Interviewer: The target is a flavodoxin-like domain-containing protein from unclassified Chloroflexota: MSMSNKILVTYASRTGATAGVAEAIAKTLAENGAEVDVYPMQEVFNLTPYHAVIAGSAVQNRQWLPEAMQFIRTHQTELNRKPFAMFLCA

The starting antibody Fv, numbered sequentially along each chain, is: VH: QVQLVESGGGLVKPGGSLRLSCAASGFTLSDDRMNWVRQAPGKGLEWVGRILAKDQGSTTDHAAPVKGRFAISRDDSENTLYLQMNSLKTEDTAVYYCTTDPGLYISIYKRKLNVWGQGTMVTVSS VL: DIQMTQSPSSLSASVGDRVTITCRAGQSLILGFNWYQQKPGKAPKLLIYAADYLQSGVPSRFSGSGSGTDFTLTISSLQREDFATYYCQQSRSPWSFGGGTKVEIK

Computed backbone of the complex, before any changes:
């Protein structure tokens, strides 16, 4: 088998609500046979290990959290080349 | 056989310094997040800090009581984790363990790695 | 940081008893909640990860349950080797541990 079909579920959260949603998504994926990592965006160095990314952010002052915007900006090239989905928690 | 062995503990006076080592065998330290946890005599477990995996940038974080005084590092060529402890205080007296991360990082095709050393005792006393 | 409040601090039970230990987290957790066993003079041992997944090699009499903020470790039929202190832990960084529950066998 070739290298992993590993999925990253990553998040930017203030109160833990977005982190909880990310963990629930990851648990469901893992129970259905996926290899999944869950990390806050500040702990993600590169996307090389992952063939797909799910990213979520809390909303503060009607905007994504700064670290979520930074994550998108930093990884834009790789995110454009991978399956990528987003979610928001208000 | 996977194993972690801590060393470098001992008796030291307040204000002194000590470096703990955690030698790993049977797995590659840099592939995992590594943590230091301490336990004062008769007390509970307290997280000290961590170093992220190499593919996560090897960044470190420390608990508030030790921030600025303790530093975590890793020597990939020696497969060894370190805890440098400076400006030691009597409240730093504890058994120090190194351990892996218990999170959900493993699919049905990879093992969940849970390894703890047996600990090394640090006593800070006049 | 996420406060972990564990109860009771100690309990006594007989071999064969059902034992329940509880832990309340200061934030909702799903994957980053774990249970450890520690025997005197030994390093902690992971029993349960992600709230309800049994670690390899742990006897099936141990189980975890709960979601959100309230979690339970259950030992369905206490054995002599289960005399130990049990800790809950959150691993959603930075880590924190509950205060521990010492289980004494009558």
């Amino acid at each position: 088998m070739s290298m992993s079909n590993k999925i990253l579920v990553t998040y930017a959260s203030r109160t833990g609500a977005t982190a909880g949603v990310a963990e629930a998504i990851a648990k469901t994926l893992a129970e259905n046979g996926a290899e999944v990592d869950v990390y806050p965006m500040q702990e993600v160095f590169n996307l090389t290990p992952y063939h797909a990314v799910i990213a979520g952010s809390a909303v503060q002052n009607r905007q994504w959290l700064p670290e979520a915007m930074q994550f998108i900006r930093t990884h834009q090239t790789e995110l454009n080349r991978k399956p990528f989905a987003m979610f928001l928690c208000a | 056989q996977v194993q972690l062995v801590e060393s470098g503990g001992g008796l030291v006076k307040p204000g002194g310094s000590l470096r703990l080592s955690c030698a790993a065998s049977g797995f590659t330290l840099s592939d995992d997040r590594m943590n230091w946890v301490r336990q004062a005599p008769g007390k509970g477990l307290e997280w000290v800090g961590r170093i992220l995996a190499k593919d996560q940038g090897s960044t470190t974080d420390h608990a508030a009581p030790v921030k600025g005084r303790f530093a975590i590092s890793r020597d990939d060529s020696e497969n060894t984790l370190y805890l440098q402890m400076n400006s030691l205080k009597t409240e730093d007296t504890a058994v120090y363990y190194c351990t892996t991360d218990p999170g959900l990082y493993i699919s049905i095709y990879k093992r969940k790695l849970n390894v703890w050393g047996q600990g090394t005792m640090v006593t800070v006393s006049s | 940081d996420i406060q972990m409040t564990q109860s009771p601090s100690s309990l006594s039970a007989s071999v064969g008893d059902r034992v329940t230990i509880t832990c309340r987290a200061g934030q909702s957790l799903i994957l980053g909640f774990n249970w450890y066993q520690q025997k005197p003079g030994k390093a902690p041992k992971l029993l349960i990860y992600a709230a309800d997944y049994l670690q390899s090699g742990v006897p099936s009499r141990f189980s975890g349950s709960g979601s959100g903020t309230d979690f339970t470790l259950t030992i369905s039929s206490l054995q002599r080797e289960d005399f130990a202190t049990y800790y809950c832990q959150q691993s959603r960084s930075p880590w924190s541990f509950g205060g521990g529950t010492k289980v004494e066998i009558k």

Designer: All the structures and outcomes we discuss are computed predictions, not measurements.

Interviewer: Do VL Leu31 to Glu and VL Tyr53 to Pro improve or worsen binding?

Designer: They greatly worsen predicted binding. In the starting design, our reference, Leu31 rests against the target's Glu23 and Lys27, its backbone hydrogen-bonding to Glu23, while Tyr53 hydrogen-bonds to target Glu31. The mutant cannot be placed reliably. Charge repulsion near Glu23 or loss of the tyrosine's bond could be responsible.

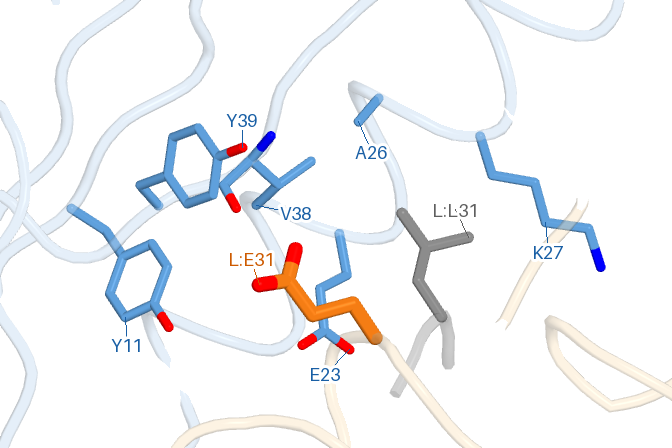
VL Leu31 to Glu is overlaid on the reference pose, old side chain gray and new orange, with target residues including Glu23 and Lys27 blue. In every panel, a dashed line is a polar contact in that particular model; a bond that most other predictions lack is treated as absent in the text.

Interviewer: Gain, loss or no change from VL Gly32 to Asn with VL Arg92 to Leu?

Designer: A large predicted loss. Gly32 only grazes target Glu23, but Arg92 forms a salt bridge with it and touches target Ala19. No dependable binding arrangement emerges afterward, perhaps because leucine cannot pair with that charge.

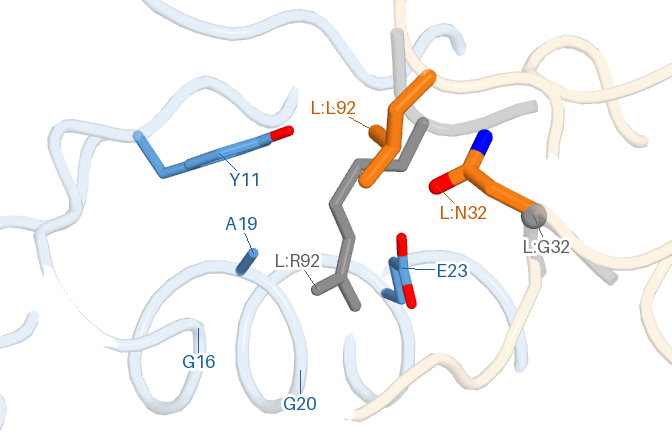
VL Arg92 to Leu and Gly32 to Asn appear with target Ala19 and Glu23.

Interviewer: Is the binder improved by VH Leu104 to Phe with VL Arg92 to Val?

Designer: It appears not; modelled binding is far worse, and the pose becomes uncertain. Leu104 has no stable contact to lose, so suspicion again falls on removing Arg92's salt bridge, though neither design isolates it.

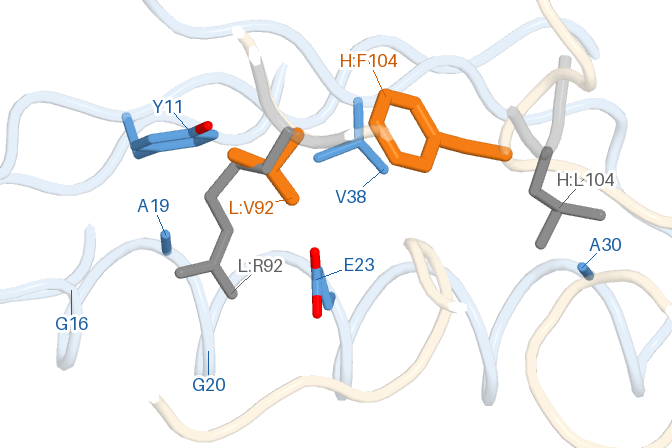
VL Arg92 to Val and VH Leu104 to Phe appear with target Glu23, Ala30 and Val38.

Interviewer: Does VL Gly32 to Arg help or hurt?

Designer: It helps predicted binding, and this becomes the reference. Where glycine hardly reaches the target, arginine lies against Glu23 and hydrogen-bonds to the backbone of Val38. Its length and positive charge probably suit this acidic spot. VL Ile30 also gains contact with target Gly20, while VH Ser107 leaves target Glu35.

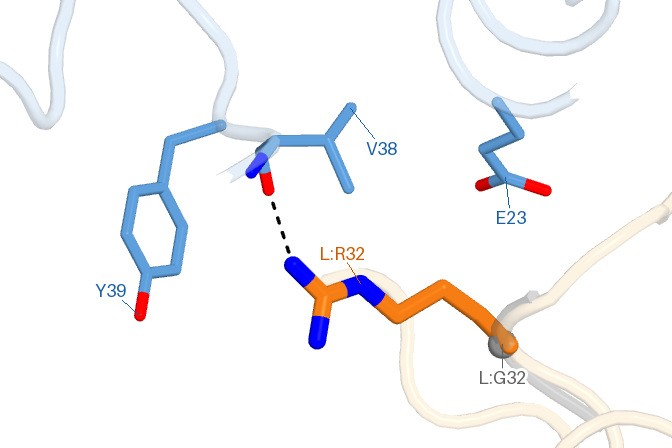
VL Gly32 to Arg is shown with target Glu23, Val38 and Tyr39.

Interviewer: Any gain or loss from VH Ile108 to Ser?

Designer: Essentially no predicted change, so the reference stays. Neither side chain holds a contact with the target, which may explain the tolerance.

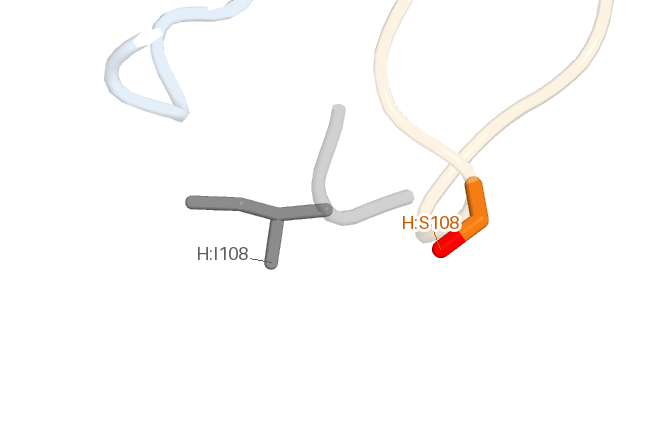
VH Ile108 to Ser is shown with the reference overlaid on the new pose and no target residue nearby.

Interviewer: Is the design improved by VL Leu31 to Tyr and VL Tyr53 to Gln?

Designer: Apparently not; computed binding worsens. Tyr31 touches target Glu23 and Val38 but loses leucine's backbone bond to Glu23 and its packing against Ala26 and Lys27. The ring may fit poorly against that helix. Gln53 also loses the bond to target Glu31, so either mutation could be responsible.

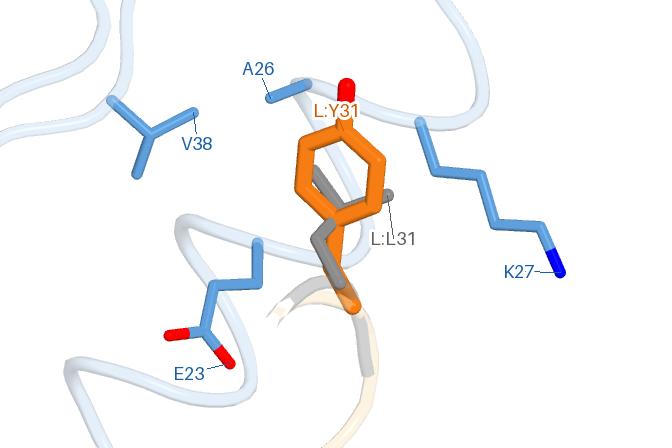
VL Leu31 to Tyr appears with target Glu23, Ala26, Lys27 and Val38.

Interviewer: Do VH Arg33 to Tyr and VH Leu104 to Glu strengthen or weaken binding?

Designer: They weaken it sharply in the prediction. Tyr33 keeps contact with target Tyr39 but trades the salt bridge with target Glu43 for a bond to its backbone. Position 104, previously skimming target Val38, now meets Tyr39. Losing a charge pair and adding an acid near this acidic surface could both be costly.

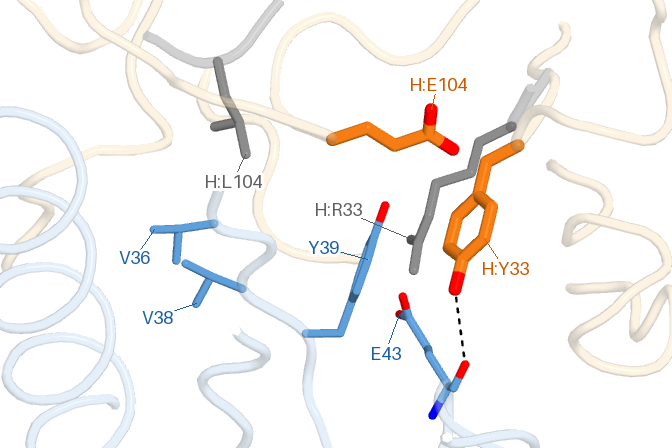
VH Arg33 to Tyr and Leu104 to Glu appear with target Val38, Tyr39 and Glu43.

Interviewer: Gain, loss or no change from VH Gly57 to Leu with VH Ile106 to Thr?

Designer: A predicted gain, and both enter the reference. Leu57 packs against target Phe45, which glycine scarcely reaches, and neighbouring VH Gln56 gains hydrogen bonds to the backbone of target Phe45 and Asn46. Position 106 goes from no lasting contact to brushing target Ala30. Covering the hydrophobic ring seems the likelier explanation, but the mutations come together.

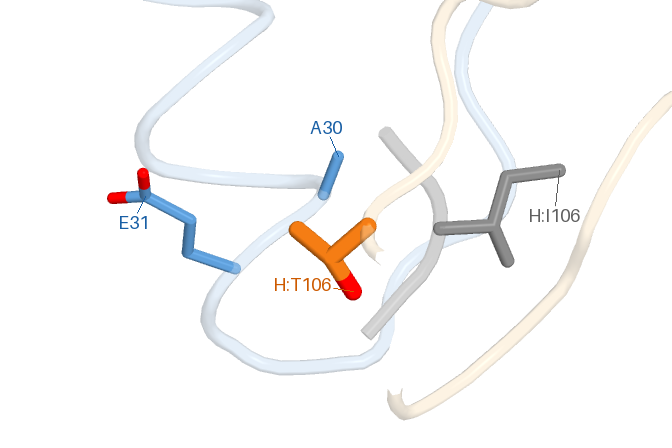
VH Ile106 to Thr appears with target Ala30 and Glu31, the earlier binder overlaid on the new pose.

Interviewer: Is the binder better with VH Leu52 to Asn and VL Ala50 to Tyr?

Designer: It seems not; predicted binding falls. Leu52's packing against target Glu43 and Phe45 gives way to a hydrogen bond with the Glu43 backbone. Position 50 only grazes target Lys27 either way. A polar bond may be poor compensation for hydrophobic contact here.

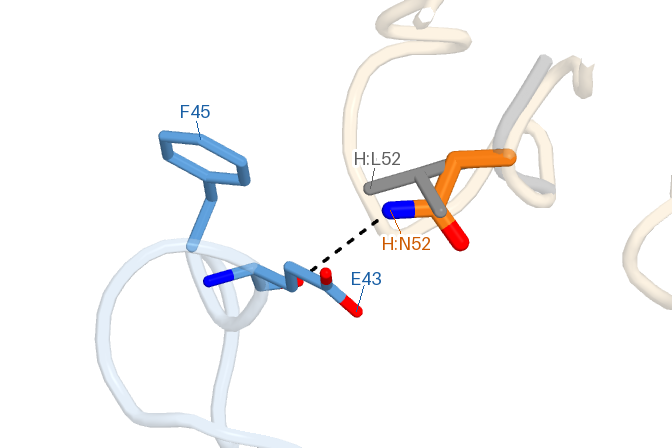
VH Leu52 to Asn is shown with target Glu43 and Phe45.

Interviewer: Do VH Asp55 to Ser and VH Tyr109 to Ser improve or worsen things?

Designer: They worsen modelled binding. Asp55 touches target Pro49 and bonds through its backbone to target Asn46; serine merely brushes Asn46. VH Gln56 shifts its bonding from the target's Phe45 and Asn46 to Glu43. Ser109 also loses tyrosine's packing and hydrogen bond with target Glu31, so there are two plausible causes.

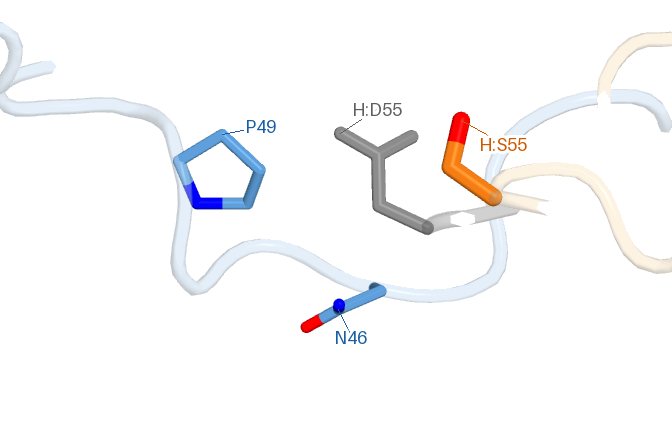
VH Asp55 to Ser appears with target Asn46 and Pro49.

Interviewer: Gain, loss or no change from VL Ser93 to Asn?

Designer: No real change is predicted. Both residues sit at the fringe of target Glu43, and serine stays.

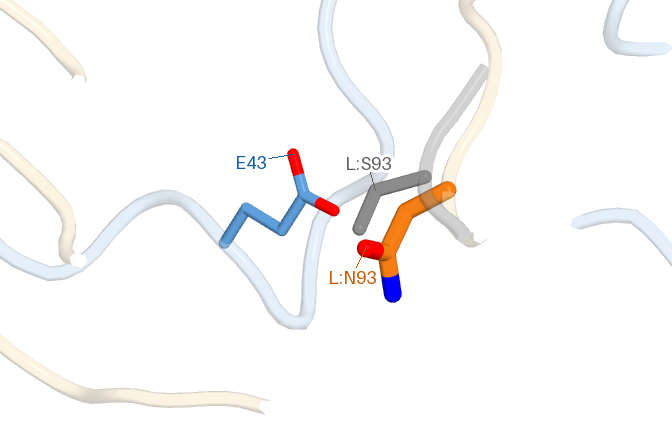
VL Ser93 to Asn is shown with target Glu43.

Interviewer: Is the design improved by VH Leu104 to Phe with VL Ser93 to Val?

Designer: It appears not; expected binding is about the same, and neither is kept. Phe104 exchanges leucine's contact with target Val38 for Lys27, Ala30 and Val36, while Val93 remains marginal to target Glu43. The broader contact brings no evident benefit.

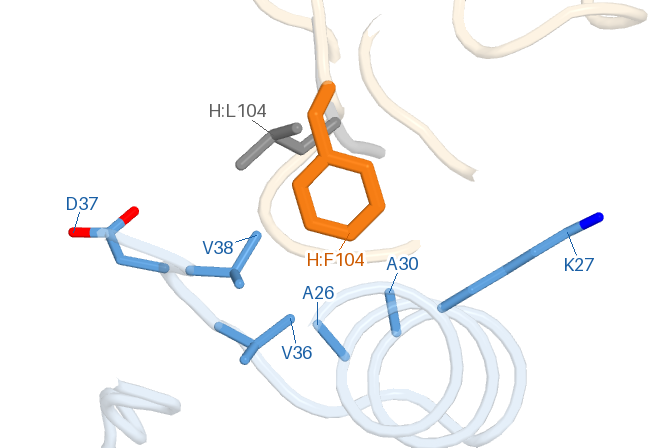
VH Leu104 to Phe appears with target Lys27, Ala30, Val36 and Val38.

Interviewer: Do VL Leu29 to Phe and VL Ile30 to Val help or hurt?

Designer: They help in the prediction, giving a new reference. Val30 keeps isoleucine's contacts with target Gly20, Glu23 and Ala24 and adds Lys27, while position 29 still hardly meets Glu23. VL Arg32 gains a backbone bond to Glu23, and VL Gln27 reaches target Gly16. The loop may settle more snugly, through either mutation or both.

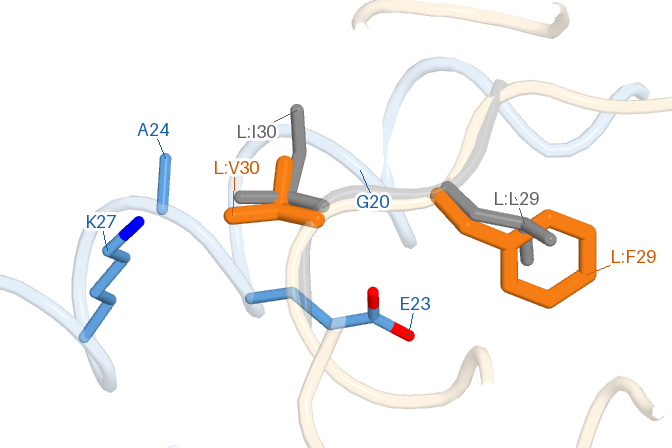
VL Ile30 to Val and Leu29 to Phe appear with target Gly20, Glu23, Ala24 and Lys27.

Interviewer: Gain, loss or no change from VH Asp32 to His with VH Asp55 to Ser?

Designer: A computed loss. Position 32 has no stable target contact before or after. Ser55 gives up target Asn46 and Pro49, VH Gln56 again loses its bonds to target Phe45 and Asn46, and VH Leu52 leaves Phe45. The recurrence suggests Asp55 helps position this loop, although it is never changed alone.

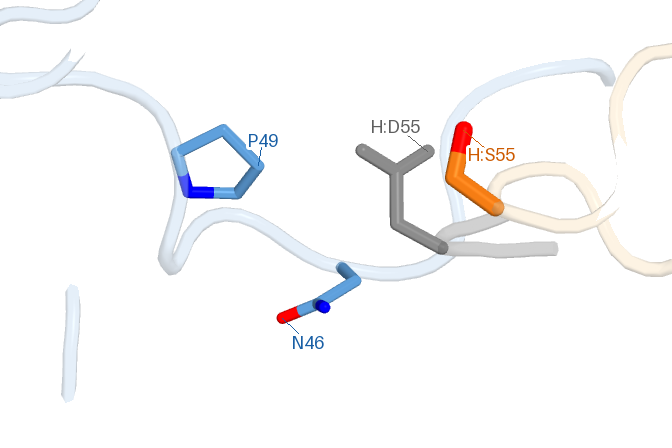
VH Asp55 to Ser is shown beside target Asn46 and Pro49.

Interviewer: Is the binder improved by VH Leu104 to Phe alone?

Designer: Apparently not; predicted binding holds level, so leucine stays. The ring keeps target Val38 and adds Val36. This tolerance further implicates VL Arg92 to Val in the earlier paired loss, though the reference has since changed.

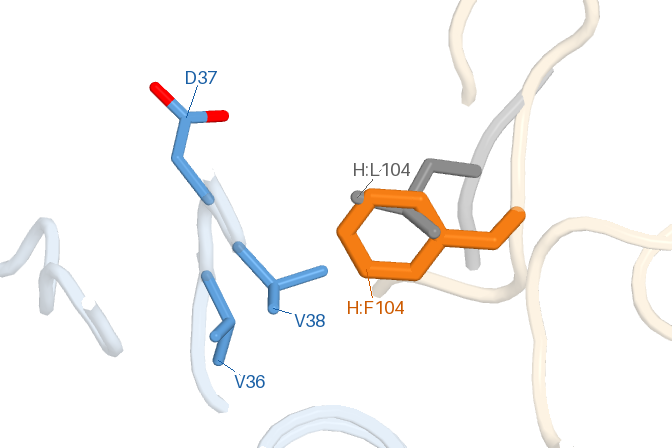
VH Leu104 to Phe appears with target Val36, Asp37 and Val38.

Interviewer: Does VL Leu31 to Pro improve or worsen binding?

Designer: It worsens predicted binding severely, leaving no trustworthy pose. Leucine packs against target Glu23, Ala26 and Lys27 and bonds to Glu23 through its backbone. Proline lacks the amide hydrogen and restricts the backbone, so it probably disrupts both bonding and fit.

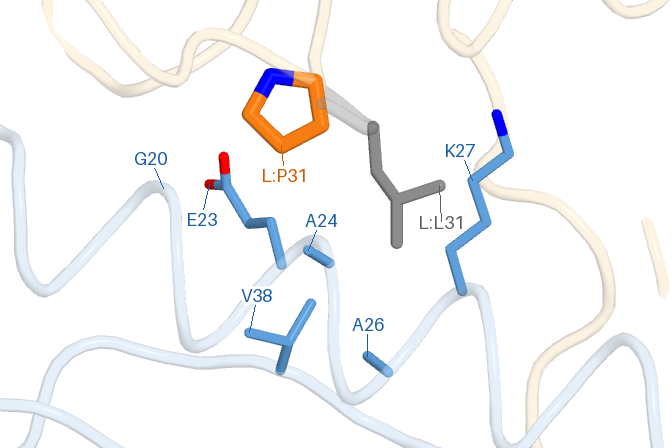
VL Leu31 to Pro is shown with target Glu23, Ala26 and Lys27.

Interviewer: Which design comes out best overall?

Designer: The one carrying VL Leu29 to Phe, Ile30 to Val and Gly32 to Arg, plus VH Gly57 to Leu and Ile106 to Thr. Its interface is confidently modelled, and its predicted binding is far better than the starting design's: VH: QVQLVESGGGLVKPGGSLRLSCAASGFTLSDDRMNWVRQAPGKGLEWVGRILAKDQLSTTDHAAPVKGRFAISRDDSENTLYLQMNSLKTEDTAVYYCTTDPGLYTSIYKRKLNVWGQGTMVTVSS VL: DIQMTQSPSSLSASVGDRVTITCRAGQSFVLRFNWYQQKPGKAPKLLIYAADYLQSGVPSRFSGSGSGTDFTLTISSLQREDFATYYCQQSRSPWSFGGGTKVEIK

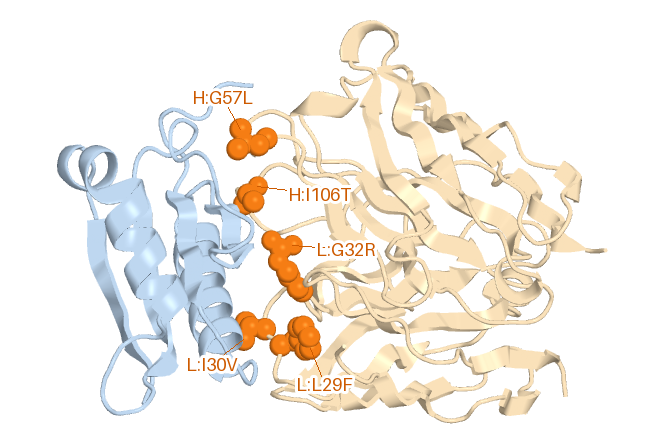
The whole complex shows the target pale blue and the binder pale orange, with mutated side chains as orange spheres.

Interviewer: What does this target want from a binder?

Designer: The predictions favor arginines around two target glutamates: VL Arg32 and Arg92 at Glu23, and VH Arg33 and Arg50 at Glu43. They favor aliphatic side chains at VL 30 and 31, with backbones able to bond to Glu23, and VL Tyr53 reaching target Glu31. Around target Phe45, they favor hydrophobic VH Leu52 and Leu57, with VH Asp55 and Gln56 supplying hydrogen bonds.

They argue against proline at VL 31 and, from paired mutations, against removing the salt-bridging arginines, making VH 52 polar or shortening VH Asp55 to serine. Extra bulk at VH 104 and the swaps at VH 108 and VL 93 bring no predicted benefit.